User: The target is Peptidase E from Bacteroidota: MKHLKYFTLLIVIPLLAFSVHKYYISLCEIEYVEEQKSIQITLGMFIDDLEVTLNKSNDTILNLATTDEVKNIDKYYKSYLNKHFKIIVNNKLQIYNYIGKEYDGDLVRFYLEITNIKSINSIEVINNCLFETFEDQENIIKIKANNINKTFYLNRKNDKGLLKF

The starting binder is a nanobody, numbered sequentially along its chain: QVQLVESGGGLVQAGGSLRLSCAASGFTSSLRNAAWFRRAPGKEREFVAAIIFEGEATFYTDSVKGRFTISRDHAKNTVSLQMNSLRPEDTAVYYCAASTRYRLTSENYQYWGQGTRVTVSA

A model of the two together, with the target as the first chain:
């Protein structure tokens, strides 16, 4: 498109962009499995949103979910999640195990686990993934523990959800 | 090949309620989200509500928050829109839509129903 020749088209293009609504979201499910004494986590992000974020923050091209994806991609994922996704159980910051990832259409899903959790009196989730890249990002956290289901909608103004039992 | 059929539209007085239903059939295992859109006379089709099947996260346009509820019955392959406290400006043809992608953007919906008319009289 030769945009410099059509000043009136430039004015119209911003109006068309306002008519398109796009949600910037992530989807996280956290479940305490009492019989296994573990917290099991699935964290889903849009592949293209995560790629923009990781390419920019690492000054590189990672080619997520393609045949050209860098072979050490899990190193980048682990580093990113450790910085932006934190779990506090019974007032103690937890170190979670990175089990793996799955690409599912436009989503990448991460599987994380915290073991040796005998009981939960409180759980706090901090999730600011993608907030540095997308102003309208909303991180949805569903927590299932002790027969309670609770959903948090986190954003730049509030990146924490706390559930007490 | 997915087919969507809406039902439950009709005429209702302001302040009343209607429940729309969207039945999905065919190759539905690939679907990841469903949404309701509406088109009022003389206006463009607009987003109303969506549900992402994994985790059942729900989203609403501002004008319907607190009045409309989207829900899913996985066993029956249906998505419903409970519309309460209806206003004349809710008058529109309501369309069910579904997508094989997770992202909620109007360009991602591959499957659409024929629509069901809702008329809210003063």
């Amino acid at each position: 498109m030769k945009h410099l020749k059509y000043f009136t088209l430039l004015i119209v293009i911003p109006l068309l962009a306002f008519s398109v609504h796009k949600y910037y979201i992530s989807l996280c499910e956290i479940e305490y499995v009492e019989e296994q004494k573990s917290i099991q986590i699935t964290l889903g992000m849009f592949i293209d949103d995560l790629e923009v974020t990781l390419n920019k923050s690492n000054d590189t091209i990672l080619n997520l979910a393609t045949t050209d994806e860098v072979k050490n991609i899990d190193k980048y994922y682990k580093s990113y999640l450790n910085k932006h996704f934190k779990i506090i159980v019974n007032n103690k910051l937890q170190i979670y195990n990175y089990i793996g990832k799955e690409y599912d259409g436009d989503l990448v899903r991460f599987y994380l686990e915290i073991t040796n959790i005998k009981s939960i009196n409180s759980i706090e989730v901090i999730n600011n993934c993608l907030f540095e890249t997308f102003e309208d990002q909303e991180n949805i956290i569903k927590i299932k523990a002790n027969n309670i289901n609770k959903t948090f909608y986190l954003n730049r103004k509030n990146d924490k959800g706390l559930l007490k039992f | 090949q997915v087919q969507l059929v809406e039902s439950g539209g009709g005429l209702v007085q302001a302040g009343g309620s209607l429940r729309l239903s969207c039945a999905a059939s065919g190759f539905t295992s690939s679907l990841r989200n469903a949404a309701w859109f509406r088109r009022a006379p003389g206006k463009e089709r607009e987003f109303v509500a969506a549900i992402i099947f994994e985790g059942e996260a729900t989203f609403y346009t501002d004008s319907v928050k607190g009045r409309f509820t989207i829900s899913r019955d996985h066993a029956k392959n249906t998505v419903s829109l409970q519309m309460n406290s209806l206003r004349p400006e809710d008058t529109a043809v309501y369309y069910c839509a579904a997508s094989t992608r997770y992202r909620l953007t109007s360009e991602n919906y591959q499957y659409w129903g024929q629509g069901t008319r809702v008329t809210v009289s003063a």

All structures and binding outcomes here are computed predictions, with nothing measured in an assay.

Does the nanobody variant with Y102A and T105E show enhanced affinity over the start?

Expert: No, predicted affinity is greatly diminished. In the binder's CDR3 loop, Tyr102 lies against target Phe46, Asp104 and Leu107 and hydrogen-bonds to Asp104 and Arg109, while binder Thr105 bonds to the backbone of target His21. The variant cannot be placed reliably. Losing the aromatic ring is a plausible cause, though either edit could contribute.

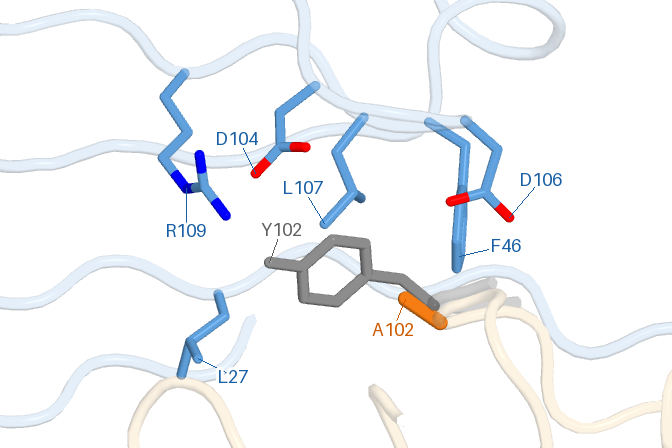
Y102A near target Phe46, Asp104, Leu107 and Arg109, with the old side chain gray, the new one orange and target residues blue. The close-ups each come from a single predicted structure, whose polar contacts are dashed; the description keeps to bonds found in a majority of the models.

User: How do E54D and R103N rate as modifications to the start?

Expert: Very harmful, the prediction suggests. Binder Glu54, in CDR2, forms a salt bridge with target Arg109, and binder Arg103 pairs with target Asp48 and Asp49. No dependable complex emerges after the edits, perhaps because aspartate has less reach and asparagine has no positive charge.

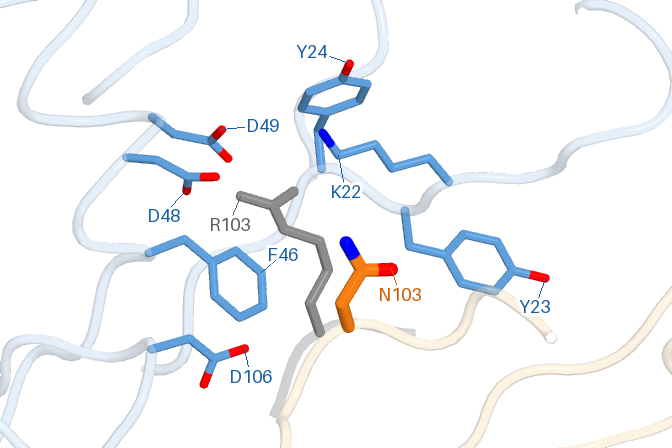
R103N, overlaid on the earlier design's pose, near target Phe46, Asp48 and Asp49.

User: Does R101L strengthen the binder's hold on the target?

Expert: Yes, predicted binding is much stronger, making this the best design so far. In CDR3, Arg101 rests against target Asp106, whereas leucine covers Gly105 as well. A compact nonpolar side chain may fit this target loop better, since glycine leaves its backbone exposed. The gain comes even though binder Thr105 loses its hydrogen bond to target His21.

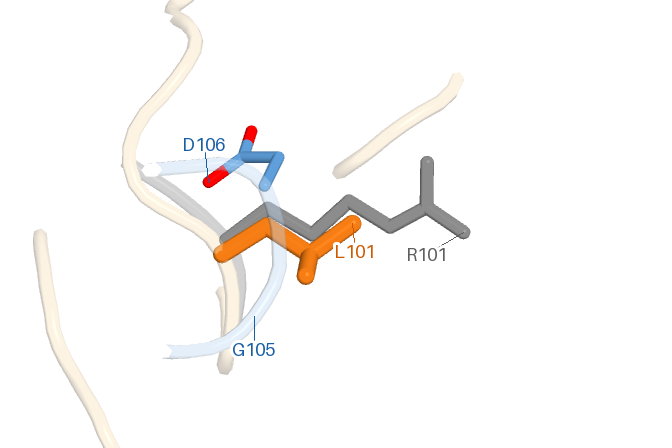
R101L beside target Gly105 and Asp106.

User: Is adding E56A and L101M positive, negative or null for affinity?

Expert: Strongly negative, by prediction. Binder position 56 only grazes target Lys142 before and after, and methionine keeps leucine's contacts with target Gly105 and Asp106. Binder Phe59 does come away from target Tyr23, but the contacts at the edited positions do not explain so large a drop.

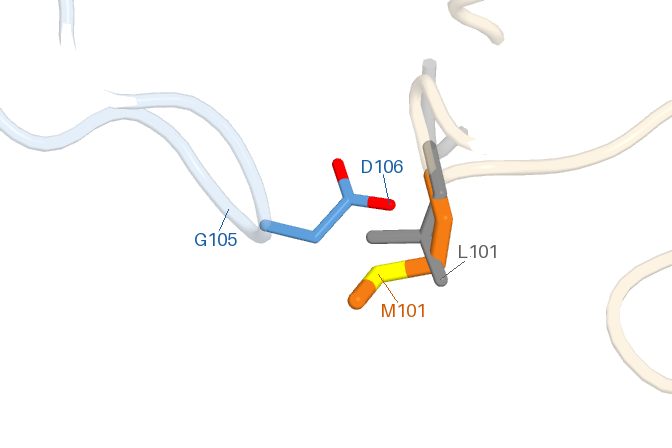
L101M beside target Gly105 and Asp106.

User: Do G55I and T105I enhance affinity over the best design so far?

Expert: Yes, modelled affinity is enhanced, and both edits carry forward. Gly55, in CDR2, offers only a backbone hydrogen bond to target Lys142. Isoleucine keeps it and settles against Leu27, Ile140 and Lys142 on the target's strands, while binder Tyr102 also reaches Leu27. Binder position 105 goes from resting on target Lys22 to brushing His21 and Lys22. The new hydrophobic contact at 55 is the likelier source of the gain, though this variant does not isolate it.

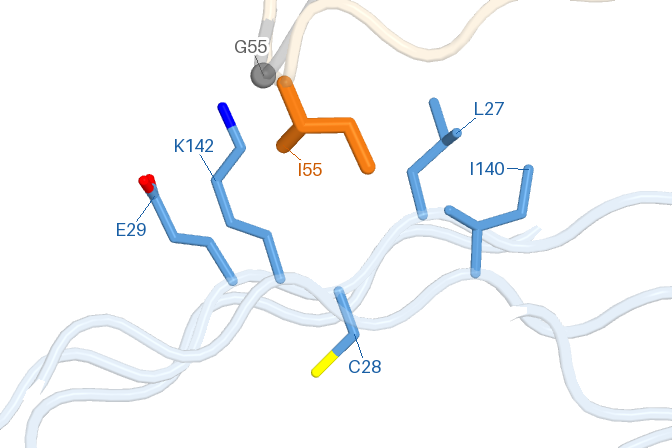
G55I near target Leu27, Ile140 and Lys142.

User: How would you rate Y102W with L104P?

Expert: Harmful to predicted binding. Tryptophan keeps the hydrogen bonds to target Asp104 and Asp106 and the contact with Leu107, but gives up tyrosine's bond to Arg109 and its packing against Leu27, Phe46 and Asp104. Binder position 104 lies on target Tyr23 as either leucine or proline, so suspicion falls on the bulkier ring.

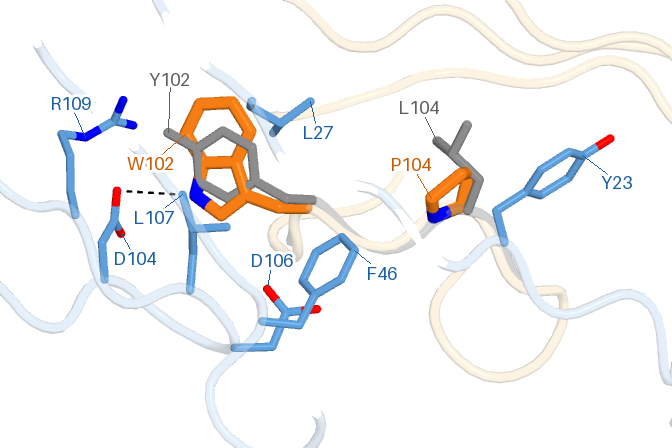
Y102W and L104P near target Tyr23, Phe46, Asp104 and Arg109.

User: Do R32K and I55L tighten the binder's grip?

Expert: No, predicted binding stays roughly where it is, and neither edit is kept. Arg32, in CDR1, forms a salt bridge with target Asp104, which lysine scarcely reaches. Binder Leu55 trades target Ile140 for Cys28 and Glu29 while retaining Leu27 and Lys142, and binder Tyr60 gains a backbone hydrogen bond to target Tyr23. Both edits may be tolerated, or their effects may cancel.

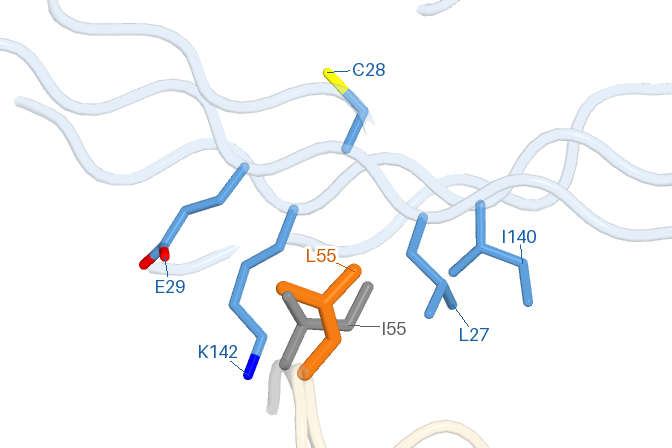
I55L near target Leu27, Cys28, Glu29 and Lys142.

User: Are L101K and I105T positive, negative or null for affinity?

Expert: Negative, according to the prediction. Binder Lys101 contacts target Asp106 but loses Gly105, much like the starting arginine, so a positive charge seems to earn little beside this aspartate. Binder position 105 stays peripheral, with threonine skimming target His21 alone.

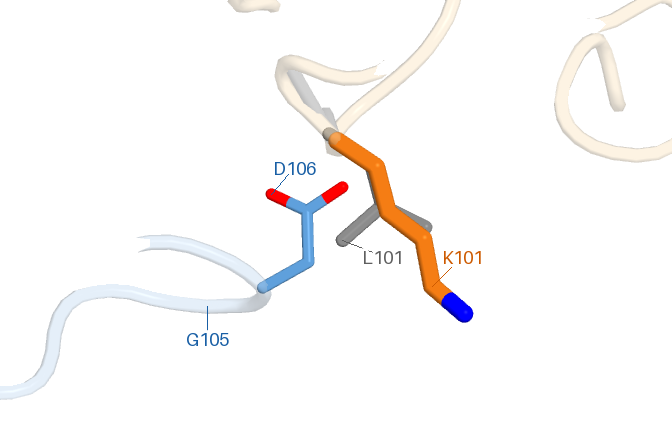
L101K beside target Gly105 and Asp106.

User: Does the variant with I55V and L101T show enhanced affinity?

Expert: No, computed affinity is sharply diminished. Binder Val55 still covers target Leu27 and Ile140 but lacks the backbone bond to Lys142, and binder Thr101 leaves target Gly105 and hardly meets Asp106. The salt bridge from binder Arg32 to target Asp104 also goes, although binder Glu56 gains one with target Lys142. These smaller side chains may fill their sites poorly.

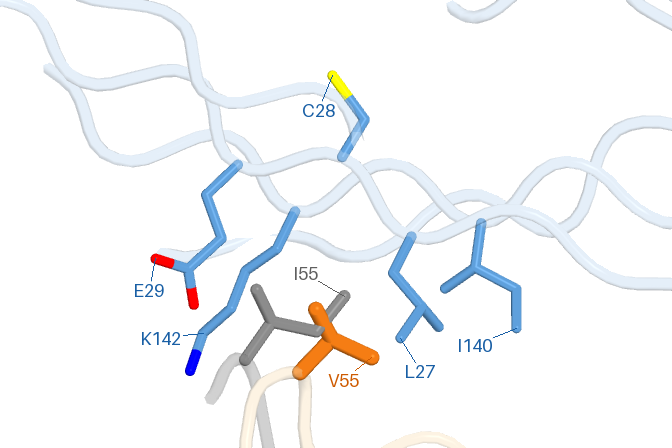
I55V near target Leu27, Glu29, Ile140 and Lys142.

User: How does R103L rate on its own?

Expert: It is expected to be very harmful. Binder Arg103 lies along target Phe46, forms salt bridges with Asp48 and Asp49, and bonds through its backbone to Asp106. With leucine, no convincing binding arrangement is found. This acidic patch appears to need a long, positively charged side chain.

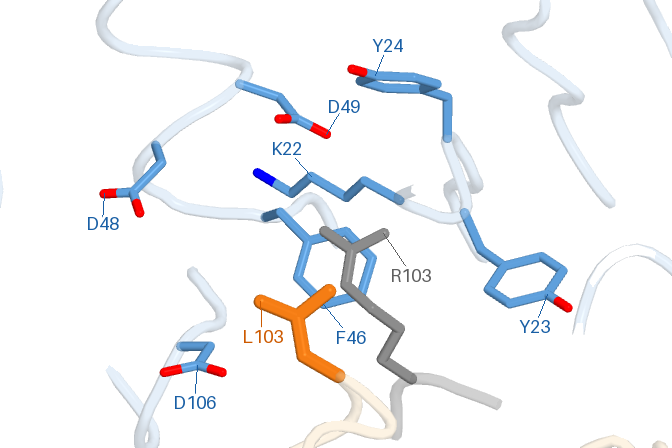
R103L near target Phe46, Asp48 and Asp49.

User: Does L101H strengthen binding?

Expert: No, modelled binding gets weaker. Where leucine covers target Gly105 and Asp106, histidine only grazes Asp106, suggesting that a flat, polar ring fits the loop less well. Binder Arg32 also loses target Asp104, and binder Tyr102 loses target Leu27. New contacts with target His21 and Tyr23 apparently do not compensate.

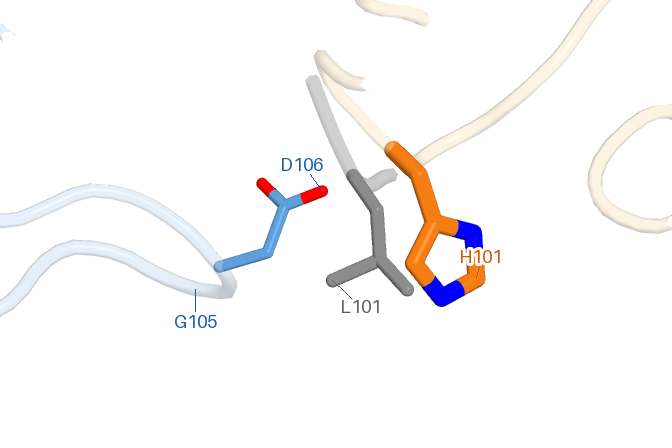
L101H beside target Gly105 and Asp106.

User: Rate I55G with L101G as positive, negative or null.

Expert: Strongly negative for predicted affinity. The edits remove the side chains that cover target Leu27 and Ile140 and the target loop at Gly105, and the binder's placement becomes uncertain. Lost nonpolar surface and floppier binder loops could both contribute.

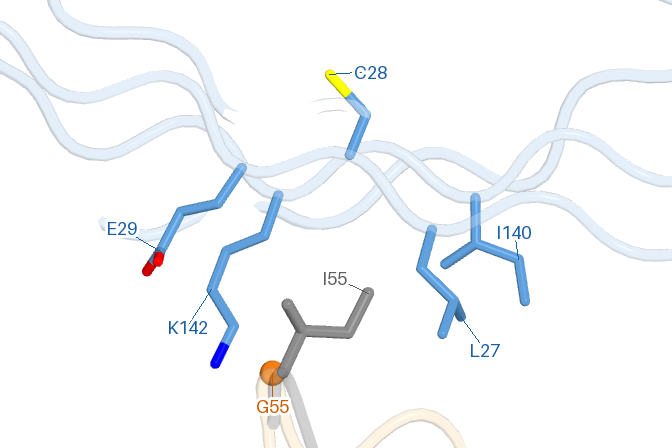
I55G, overlaid on the earlier design's pose, near target Leu27, Ile140 and Lys142.

User: Do R32Y and L101I enhance affinity over the best design so far?

Expert: No, predicted affinity is much diminished. Binder Tyr32 replaces the salt bridge to target Asp104 with a glancing contact, and binder Ile101 misses target Gly105 and only brushes Asp106. New hydrogen bonds form with target His21 and Tyr23. Isoleucine branches nearer the backbone than leucine, which may spoil the fit, but the edits' effects cannot be separated.

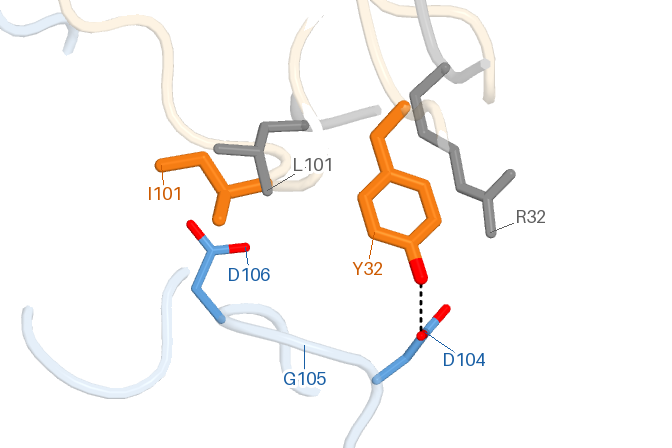
L101I and R32Y near target Asp104, Gly105 and Asp106.

User: How do I55F and L104P rate as modifications?

Expert: Neutral in the prediction, so the best design so far stands. Binder Phe55 stays on target Leu27 and exchanges Ile140 and Lys142 for Cys28 and Thr42, while binder Pro104 stays on target Tyr23. This face of the target's strands seems to accept several large hydrophobic shapes.

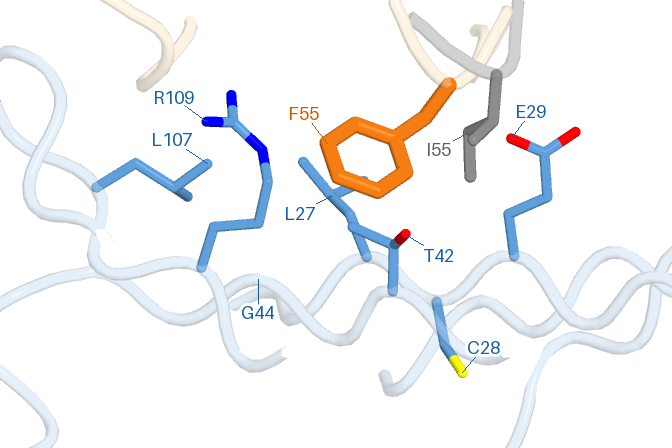
I55F near target Leu27, Cys28 and Thr42.

User: Do Y102V and R103K strengthen the hold on the target?

Expert: No, binding is predicted to weaken. Binder Val102 still touches target Phe46 and Leu107 but cannot make tyrosine's hydrogen bonds to Asp104 and Arg109. Binder Lys103 pairs with target Asp48, loses Asp49 and sits near the like-charged Lys22. Binder Arg32 loses its salt bridge too. Retained charge may explain why this fares less badly than the variants with asparagine or leucine at 103.

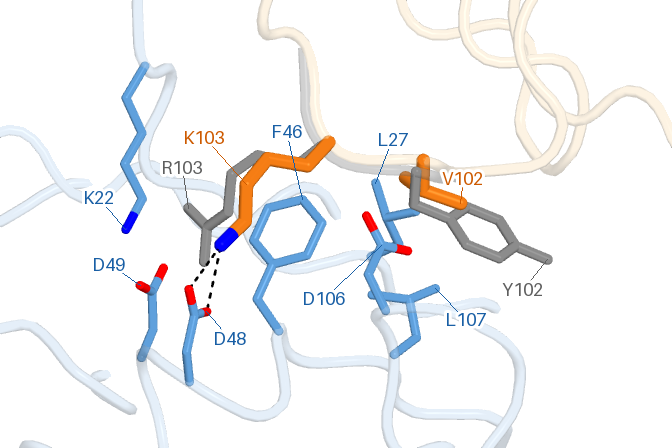
R103K and Y102V near target Lys22, Phe46, Asp48, Asp49 and Leu107.

User: Is Y102W alone positive, negative or null?

Expert: Negative for computed affinity. Tryptophan keeps target Leu27, Phe46 and Leu107 and still hydrogen-bonds to Asp104, but no longer packs against it or bonds to Arg109. Binder Leu101 also slips off target Gly105. The site appears to prefer tyrosine's size and hydroxyl group.

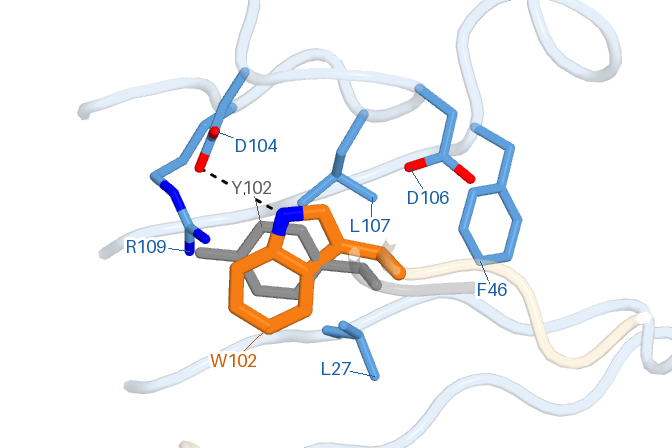
Y102W near target Leu27, Phe46, Asp104 and Arg109.

User: Does the variant with I55G and Y102F show enhanced affinity?

Expert: No, modelled affinity is greatly diminished. Binder Gly55 keeps only its backbone bond to target Lys142. Binder Phe102 still lies against target Phe46, Asp104 and Leu107, but has no hydroxyl for bonding to Asp104 and Arg109. The binder shifts, and its Leu101 leaves target Gly105. Either edit could contribute to the loss.

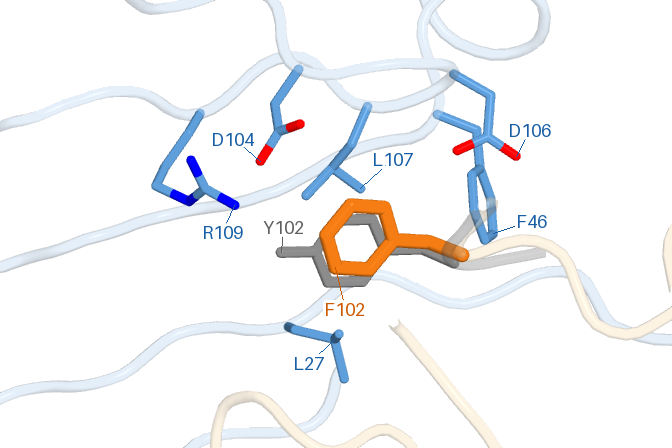
Y102F near target Phe46, Asp104, Leu107 and Arg109.

User: How would you rate E56D with L104P?

Expert: Beneficial to predicted binding, and both edits are kept. The direct contacts do not explain why: binder Asp56 still only grazes target Lys142, and binder Pro104 rests on target Tyr23 as leucine does. Nearby, binder Glu54 gains target Leu27 and Leu107, and binder Ile55 gains target Cys28, while binder Ile52 and Tyr102 leave Leu27. The loops may settle more favorably, but neither edit can take the credit alone.

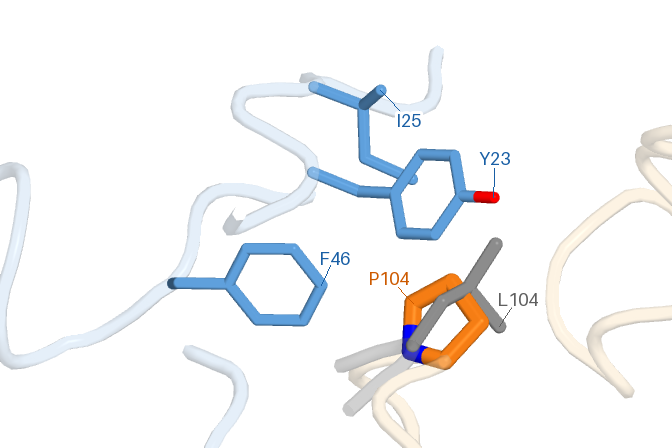
L104P near target Tyr23, Ile25 and Phe46.

User: Which design is best overall?

Expert: The one carrying G55I, E56D, R101L, L104P and T105I, which has a confidently modelled interface and is predicted to bind far better than the start: QVQLVESGGGLVQAGGSLRLSCAASGFTSSLRNAAWFRRAPGKEREFVAAIIFEIDATFYTDSVKGRFTISRDHAKNTVSLQMNSLRPEDTAVYYCAASTLYRPISENYQYWGQGTRVTVSA

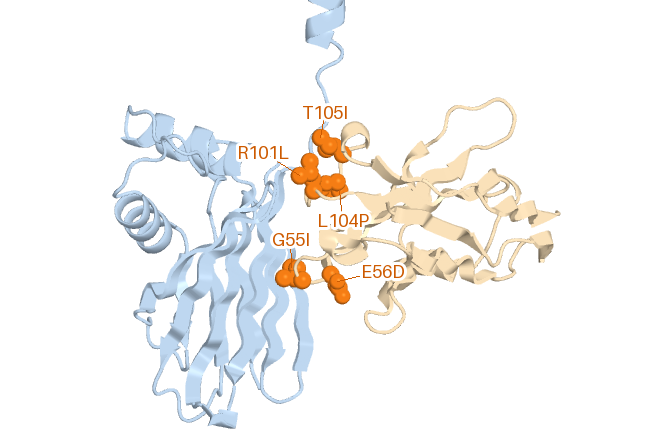
The whole final complex, with the target pale blue, the binder pale orange and side chains that differ from the start as orange spheres.

User: What does this target want from a binder?

Expert: The predictions favor an interface centered on CDR3. Leucine at binder position 101 covers the target loop at Gly105 and Asp106. Tyrosine at 102 sets its ring against target Phe46 and Leu107 and hydrogen-bonds to Asp104 and Arg109. Arginine at 103 brings positive charge to the target's acidic patch around Asp49.

In CDR2, they favor a large hydrophobic residue at 55 over target Leu27, with isoleucine, leucine and phenylalanine all appearing workable. Salt bridges from binder Arg32 to target Asp104 and from binder Glu54 to target Arg109 persist in the best design, though neither is tested alone, and binder Asp56 and Pro104 are favored as a pair.

The predictions argue against removing the charge at 103, shrinking or enlarging the tyrosine at 102, replacing leucine at 101 with a charged or polar residue, and probably leaving glycine at 55. Even methionine and isoleucine at 101 appear only in much poorer paired variants, so shape seems to matter there as well as hydrophobicity.